Student: The binder covers a largely helical surface of the flagellar secretion chaperone FliS from Gammaproteobacteria, where hydrophobic side chains mix with polar and charged ones.

The target is: MSYGVKAYKAVGVKDDLAVADPHRVIQLLMQGALENIAKAKGAIERKDFAVKSATISKAMAIVSALQNSLDMEAGGEISDNLWSLYDFMINHLILASRESSLDKLNDILGILLTIKSAWDQIPVADREKGYQLQAQKQQQLAVGT

The starting 86-residue minibinder, our first parent sequence, is: MRKLKSPEEVKAMLASFLKVFQESLKAAEEAPDDDDKTIEEIEAETRAAAKAGTIPKSKSAIIMLLFFLFGGFAGYDFLSNVLRSR

This is the structural model for those sequences.
């Protein structure tokens, strides 16, 4: 066992998921947003407005995080497009919560599923190369101090 | 950055996003391996192509672009923390 290593905070919770695979981090966030929207739909149907509000707030937080993580200089025009789609989804989630609207939640699910499907299409070999590139970039930053 | 207000605008933006994304995936499949490039060279190529509105030529630069599009590099630490809090 590694004495004095600061792994305690990450051991057995999130360390392998978050550190090892940037593709998987984004997959899991998108899946979490989809799951919370699905829970919000069920909550609306059974008139559980506390669960509706909580699950919509969680979905909004995830979509906002995805939006704020975009590198608008590096991604060019297509990052602008994705930013705009996330912005629409956030505003639409606010309206869906206010109106208890299943139709608006379905609209948001359709957009998010389309985006996630694209992300999921990246071949495993390309995902692995992306991980290697990220690791090299993090190593470079650690040396530059 | 553009605010979308109608279903037609959303559909058009989604279609535009998918078109560029699919073109980038195909370009990555067809691009030659470039194991001899430094991370600095790869990043410079990716950012130059993005500024020019083009798809990079090397496989690593295209893959780096795909990850930049979703915040996979710049936002990694932030998104990892969000994931831990869910």
């Amino acid at each position: 066992m590694s004495y004095g290593v600061k792994a305690y905070k990450a051991v057995g919770v999130k360390d392998d998921l978050a550190v090892a695979d940037p593709h998987r981090v984004i997959q899991l966030l998108m899946q979490g947003a989809l799951e919370n929207i699905a829970k919000a739909k069920g909550a609306i149907e059974r008139k559980d407005f506390a669960v509706k509000s909580a699950t919509i707030s969680k979905a909004m937080a995830i979509v906002s995080a995805l939006q704020n993580s975009l590198d608008m200089e590096a991604g060019g025009e297509i990052s602008d497009n994705l930013w705009s789609l996330y912005d629409f989804m956030i505003n639409h989630l606010i309206l869906a919560s206010r109106e208890s609207s299943l139709d608006k939640l379905n609209d948001i699910l359709g957009i998010l599923l389309t985006i996630k499907s694209a992300w999921d299409q990246i071949p495993v070999a390309d995902r692995e190369k992306g991980y290697q590139l990220q690791a090299q970039k993090q190593q470079q930053l650690a040396v530059g101090t | 950055m553009r605010k979308l207000k109608s279903p037609e605008e959303v559909k058009a933006m989604l279609a535009s996003f998918l078109k560029v994304f699919q073109e980038s995936l195909k370009a990555a499949e067809e691009a030659p391996d470039d194991d001899d490039k430094t991370i600095e060279e790869i990043e410079a190529e990716t950012r130059a192509a993005a500024k020019a509105g083009t798809i990079p030529k090397s496989k690593s630069a295209i893959i780096m672009l795909l990850f930049f599009l979703f915040g996979g590099f710049a936002g990694y630490d932030f998104l990892s923390n969000v994931l831990r809090s869910r």

Tutor: Every structure and binding outcome we discuss is computed, with none measured in an experiment.

Student: Binder loop residue G71 grazes target I26, S69 and L70. Will G71L bind worse?

Tutor: No, about equally, by prediction. Leucine rests against target I26, apparently adding too little to displace the parent sequence.

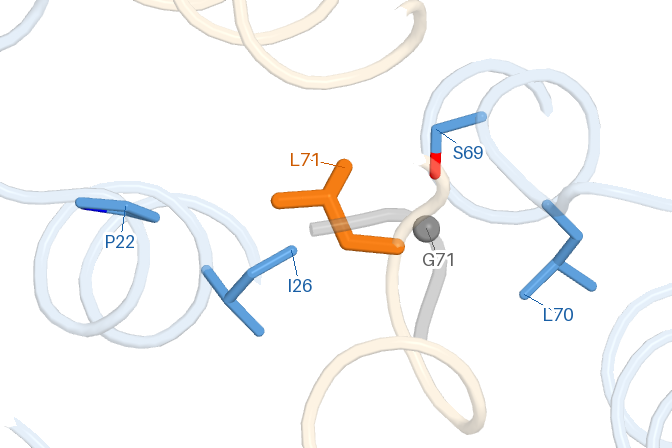
G71L is shown with target P22, I26, S69 and L70, with the old residue gray, the new orange and the target blue. Dashes in these pictures mark polar contacts in a single prediction; only those that persist from model to model count as bonds in the text.

Student: Binder M1 lies against target M72 and W83. Should I prioritize M1E?

Tutor: No particular reason; predicted binding is unchanged. Glutamate finds no steady partner, suggesting those terminal contacts are dispensable.

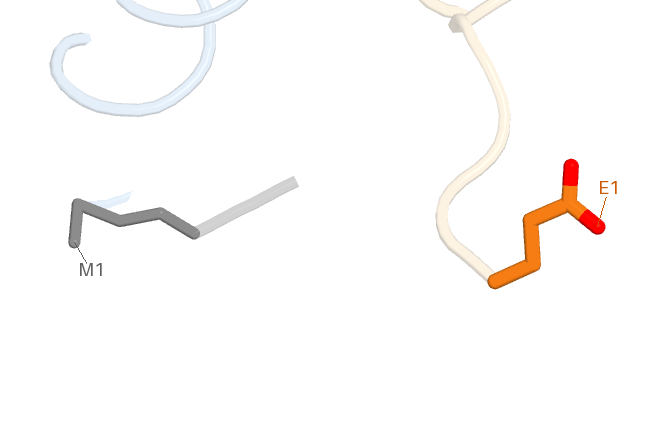
M1E is shown with no target residue close enough to draw.

Student: In binder helix 4, G75 skims target S69, and S80 skims A18 and V25. Is G75T with S80W harmful or helpful?

Tutor: Roughly neutral, as modelled. Threonine meets target I26 and S69, and tryptophan reaches L17, but contacts lost by binder A74 and Y76 may offset that.

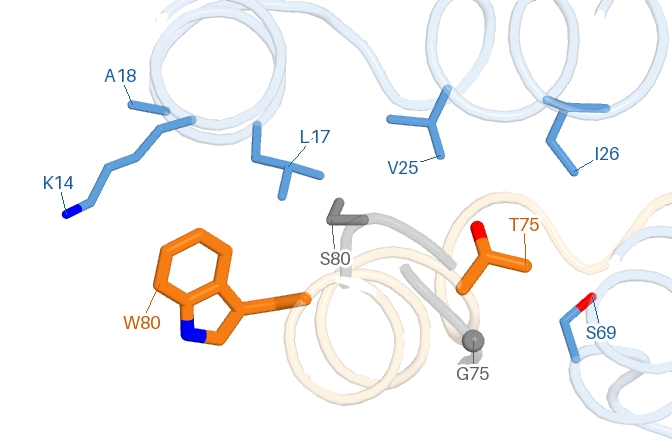
G75T and S80W appear with target L17, A18, V25, I26 and S69.

Student: I63, in binder helix 3, touches target D126 and K129. Is I63V a gain, loss or wash?

Tutor: A predicted wash. Valine keeps both and adds target L133, so the smaller branched side chain seems sufficient.

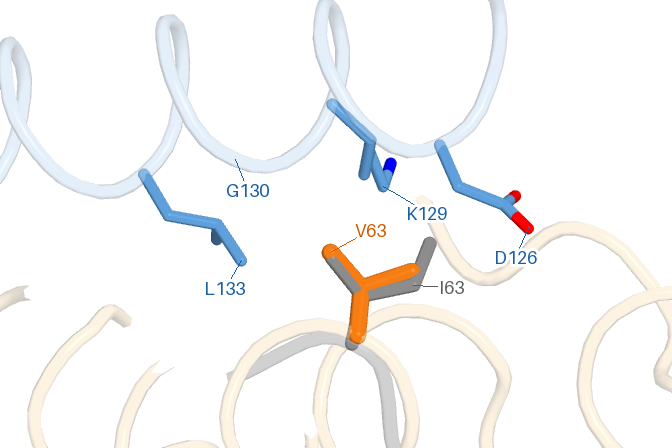
I63V appears with target D126, K129, G130 and L133.

Student: L69, in the same helix, leans on target I78. Could L69N tighten the hold?

Tutor: No, the predicted hold stays similar. Asparagine touches target G75 and I78 and hydrogen-bonds to S79, perhaps balanced by binder Y76 losing its hydrogen bonds.

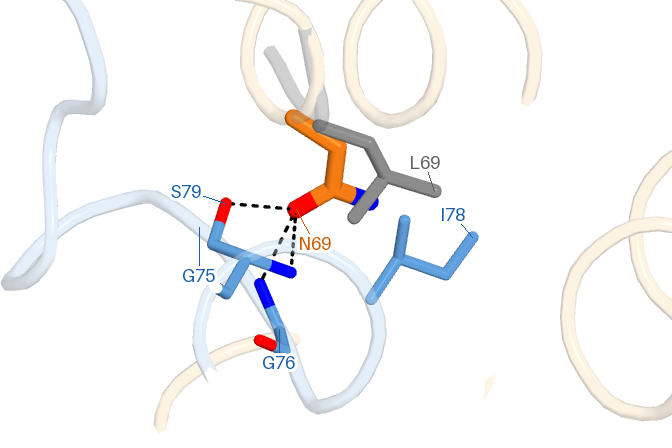
L69N appears with target G75, G76, I78 and S79.

Student: Binder F70 nestles among target M30, L82, I115 and W119, while binder S80 makes only glancing contact. Will F70L with S80L bind worse?

Tutor: No, expect similar binding. Binder L70 keeps all those partners except I115, and L80 just brushes target V25. This hydrophobic pocket apparently accepts a nonaromatic side chain.

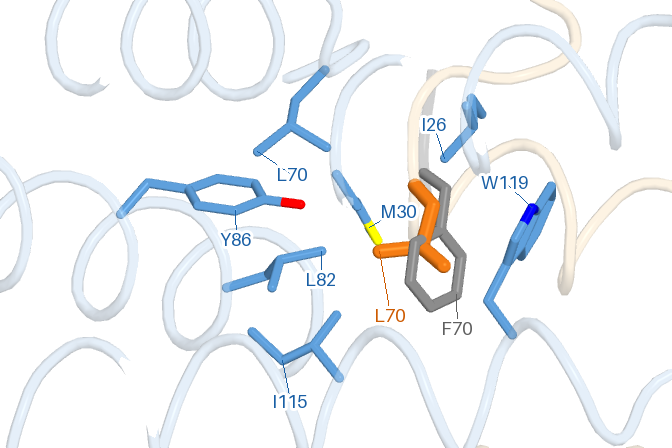
F70L appears with target M30, L82, I115 and W119.

Student: Binder loop residue L4 covers target S84, L85 and F88; binder I63 meets target D126 and K129. Should I prioritize L4V with I63Y?

Tutor: No, predicted binding falls, so the parent sequence stays. Tyrosine keeps both contacts and hydrogen-bonds to target D126, but valine scarcely reaches target F88. Lost hydrophobic cover could explain it, though neither replacement is isolated.

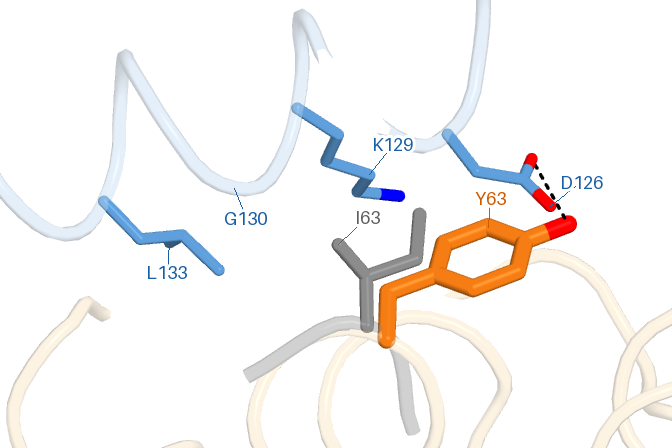
I63Y appears with target D126, K129, G130 and L133.

Student: A50, in binder helix 2, sits against target G75. Is A50Q harmful or helpful?

Tutor: Neither, by prediction. Glutamine touches target A74 and hydrogen-bonds to S79 and the D71 backbone. Such bonds may only repay the cost of shedding water.

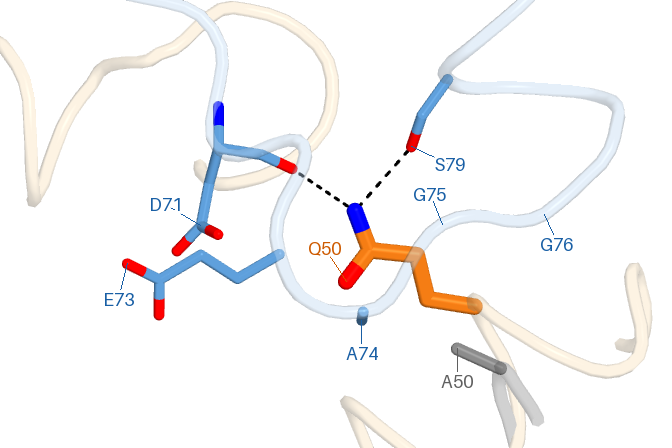
A50Q appears with target D71, A74, G75 and S79.

Student: Binder V10 touches target F88 and I111. Binder Y76 contacts target P22 and Q134 and hydrogen-bonds to the A18 and V19 backbone. V10W with Y76M: gain, loss or wash?

Tutor: A computed wash. Tryptophan adds target D107; methionine loses the hydrogen bonds but contacts target P22, I26 and Q134. New packing may compensate.

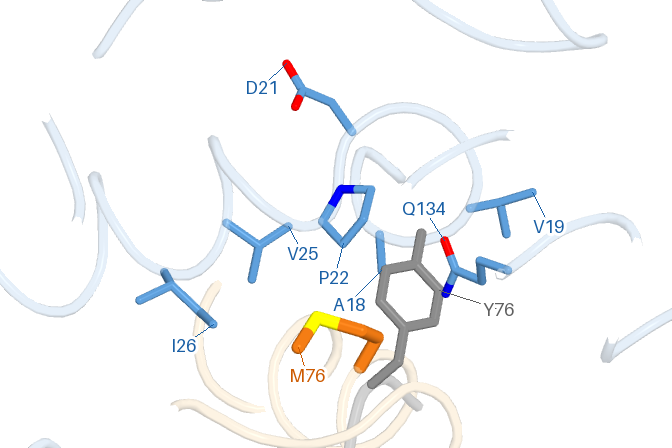
Y76M appears with target A18, V19, P22, I26 and Q134.

Student: Binder F17, in helix 1, presses on target I78 and L82, and binder S60 on target L133. Could F17L with S60N hold tighter?

Tutor: No, the modelled hold is similar. Leucine makes only light contacts, while asparagine adds target K129, possibly an even trade.

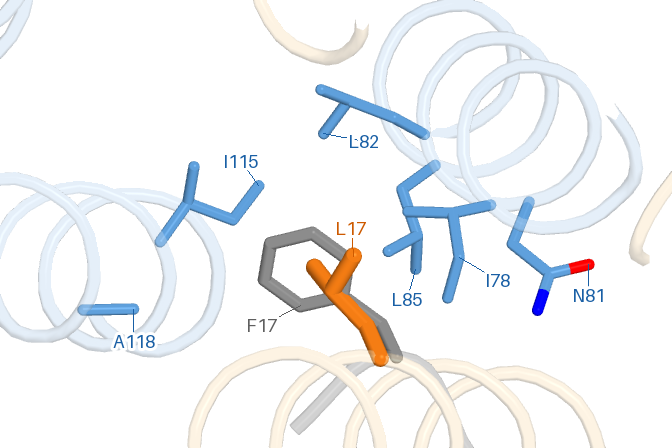
F17L appears with target I78, L82, L85 and I115.

Student: Back at binder L69, beside target I78, will L69P bind worse?

Tutor: No, about equally in the prediction. Proline keeps target I78 and adds G75. It often disrupts helices, but may be tolerated this near the end of one.

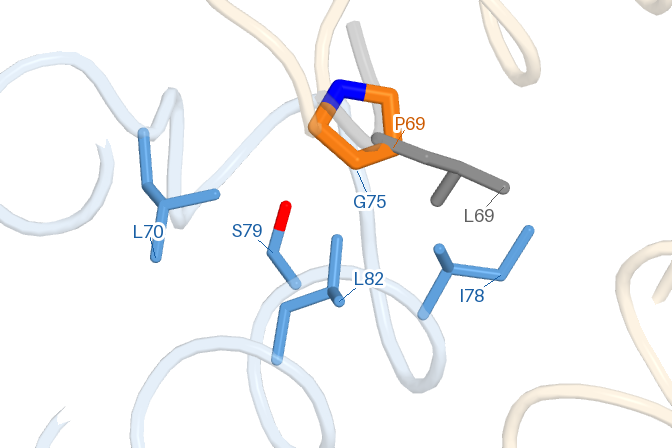
L69P appears with target G75, I78, S79 and L82.

Student: Binder F68 touches target A74, and binder R84 touches target K14. Should I prioritize F68I with R84K?

Tutor: No particular reason; expected binding is unchanged. Isoleucine retains target A74, and lysine has no lasting contact, so neither original side chain looks essential.

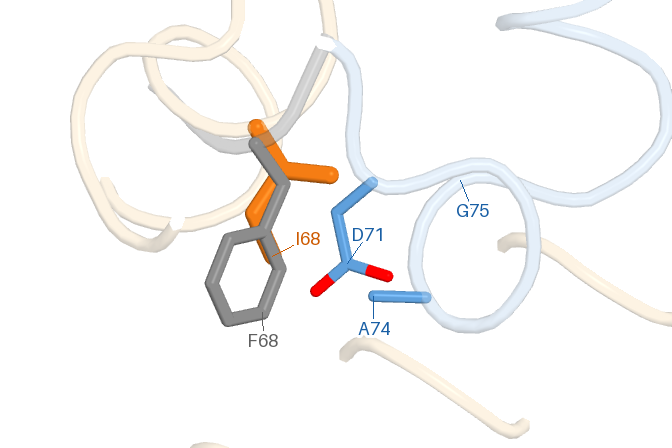
F68I appears with target D71, A74 and G75.

Student: Binder K3 grazes target D87, and binder F78 rests on target A65. Does K3N with F78T harm or help?

Tutor: This candidate is predicted to be neutral. Neither new residue keeps a steady contact, suggesting both positions are peripheral.

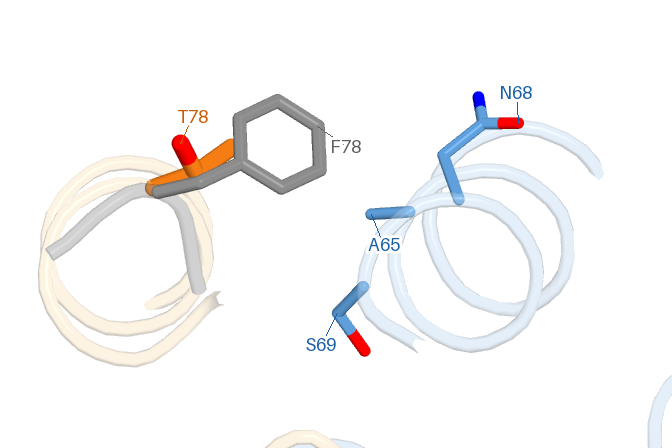
F78T appears with target A65, N68 and S69.

Student: Binder F17 meets target I78 and L82, and binder A50 meets target G75. Quick check on F17I with A50V: gain, loss or wash?

Tutor: A wash, as modelled. Isoleucine contacts target N81 and L82, and valine target A74, so packing seems to shift without improving.

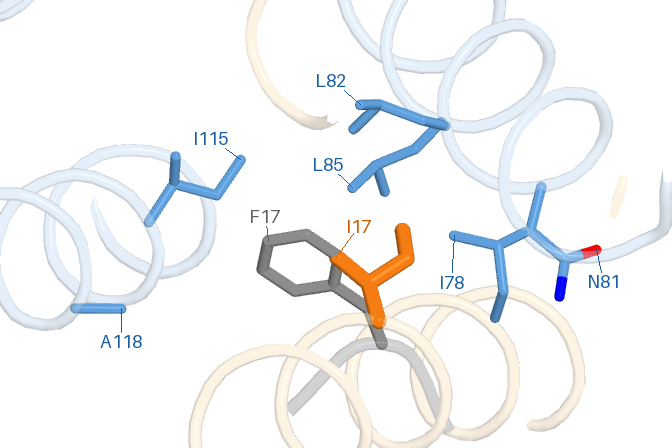
F17I appears with target I78, N81, L82 and L85.

Student: Q22, in binder helix 1, hydrogen-bonds to target Q121. Could Q22K tighten the hold?

Tutor: No, the expected hold stays similar. Lysine loses that bond and finds no substitute, so it probably contributes little.

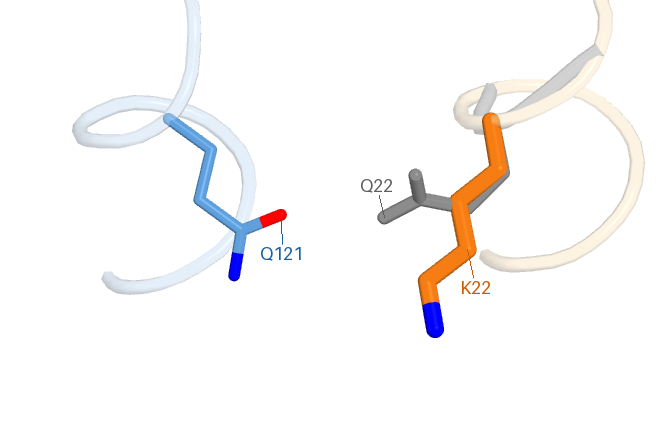
Q22K appears with target Q121.

Student: Binder F78 lies on target A65. Will F78L bind worse?

Tutor: No, predicted binding is about equal. Leucine touches target N68 instead. Since threonine is also tolerated, this position seems permissive.

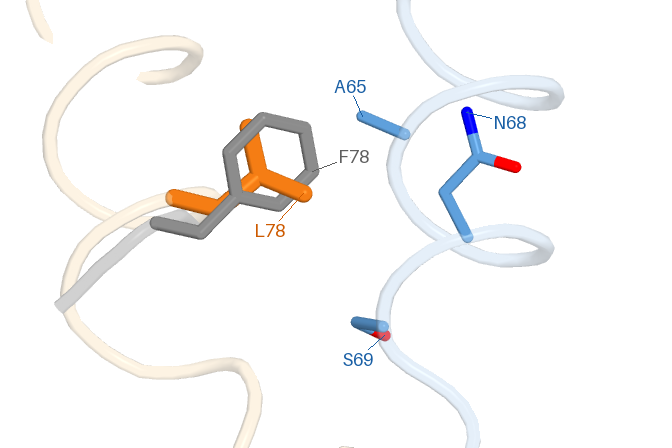
F78L appears with target A65, N68 and S69.

Student: Binder L69 sits against target I78. Should I prioritize L69S?

Tutor: Yes, predicted binding rises greatly, and this candidate becomes the parent sequence. Serine fits against target G75 and I78, with a backbone hydrogen bond to target S79. Binder helix 1 also gains contacts with target E77, N81 and S84. A small polar residue may let the binder settle closer. Asparagine and proline also reach target G75 without benefit, and asparagine bonds to S79, so those contacts alone don't explain the gain.

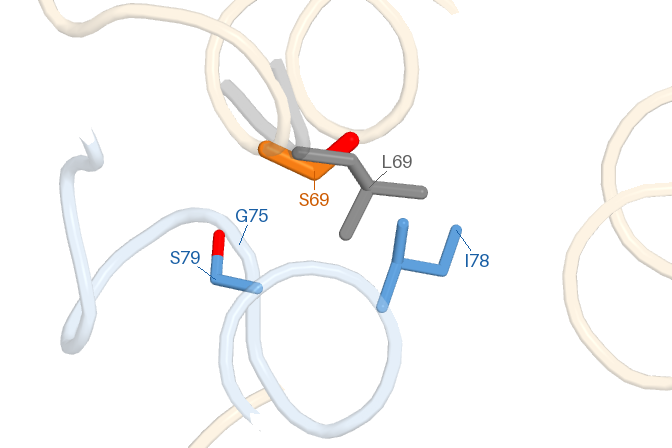
L69S appears with target G75, I78 and S79.

Student: In this parent sequence, binder L66 brushes target W119 and I122, and binder D77 brushes target Q138. Is L66Y with D77A harmful or helpful?

Tutor: Neither, by prediction, so only L69S carries forward. Tyrosine settles on target I122 and alanine has no steady partner, probably changing too little to matter.

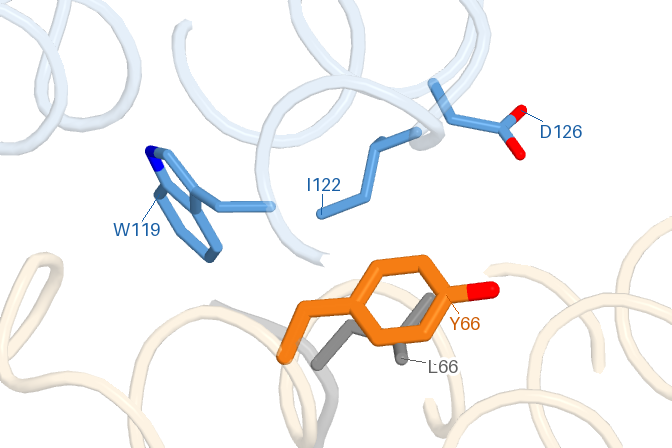
L66Y appears with target W119, I122 and D126.

Student: Binder G71 now grazes target S69, while binder F73, starting helix 4, contacts target Q134 and K137. G71I with F73P: gain, loss or wash?

Tutor: A predicted gain, and both carry forward. Isoleucine covers target P22, V25 and I26, with a backbone hydrogen bond to Q134. Proline meets target D71 and K137, with a backbone hydrogen bond to Q138. Hydrophobic burial and a stiffer helix start may outweigh losing the bond to target S79 and binder R47's salt bridge to target D71. Neither replacement can take sole credit, and the neutral G71L suggests that hydrophobic bulk alone is not enough.

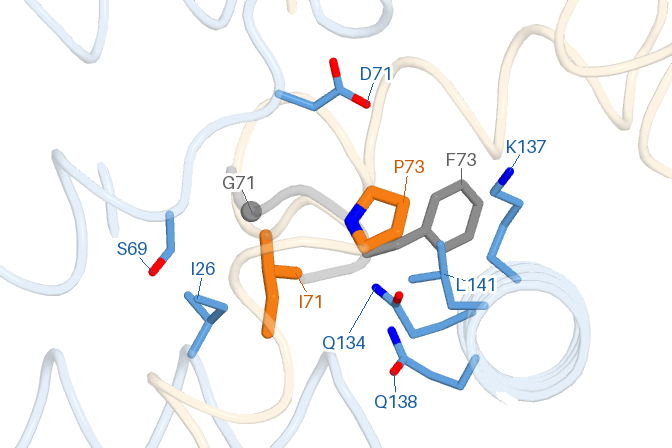
G71I and F73P appear with target I26, S69, D71, Q134, K137 and Q138.

Student: Which candidate ranks highest overall?

Tutor: The one carrying L69S, G71I and F73P, predicted to bind far better than the start, with a confidently modelled interface.

Its sequence is: MRKLKSPEEVKAMLASFLKVFQESLKAAEEAPDDDDKTIEEIEAETRAAAKAGTIPKSKSAIIMLLFFSFIGPAGYDFLSNVLRSR

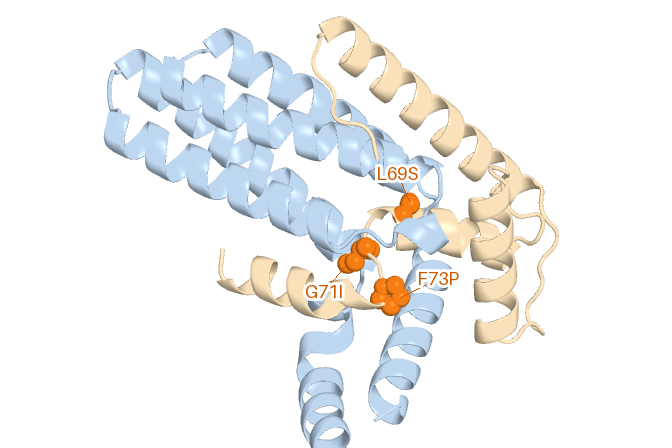
The final complex shows the target in pale blue and the binder in pale orange, with changed side chains as orange spheres.

Student: What does this target want from a binder?

Tutor: The predictions favor a hydrophobic core with a well-fitted turn between binder helices 3 and 4. That means small, polar serine at 69 beside target G75 and I78, and isoleucine at 71 over target P22, V25 and I26, paired with proline at 73. Binder F67 and F70 engage target W119 and its surroundings, with leucine tolerated at 70. Hydrophobic binder residues 10, 14, 17 and 21 cover the target patch around I78, L85, I111 and A118, while binder L79 and L83 meet target L29.

Binder positions 1, 22 and 78 look permissive, and extra hydrogen bonds alone bring no reliable predicted benefit. The combination to avoid is L4V with I63Y, which pulls binder position 4 away from target L85 and F88.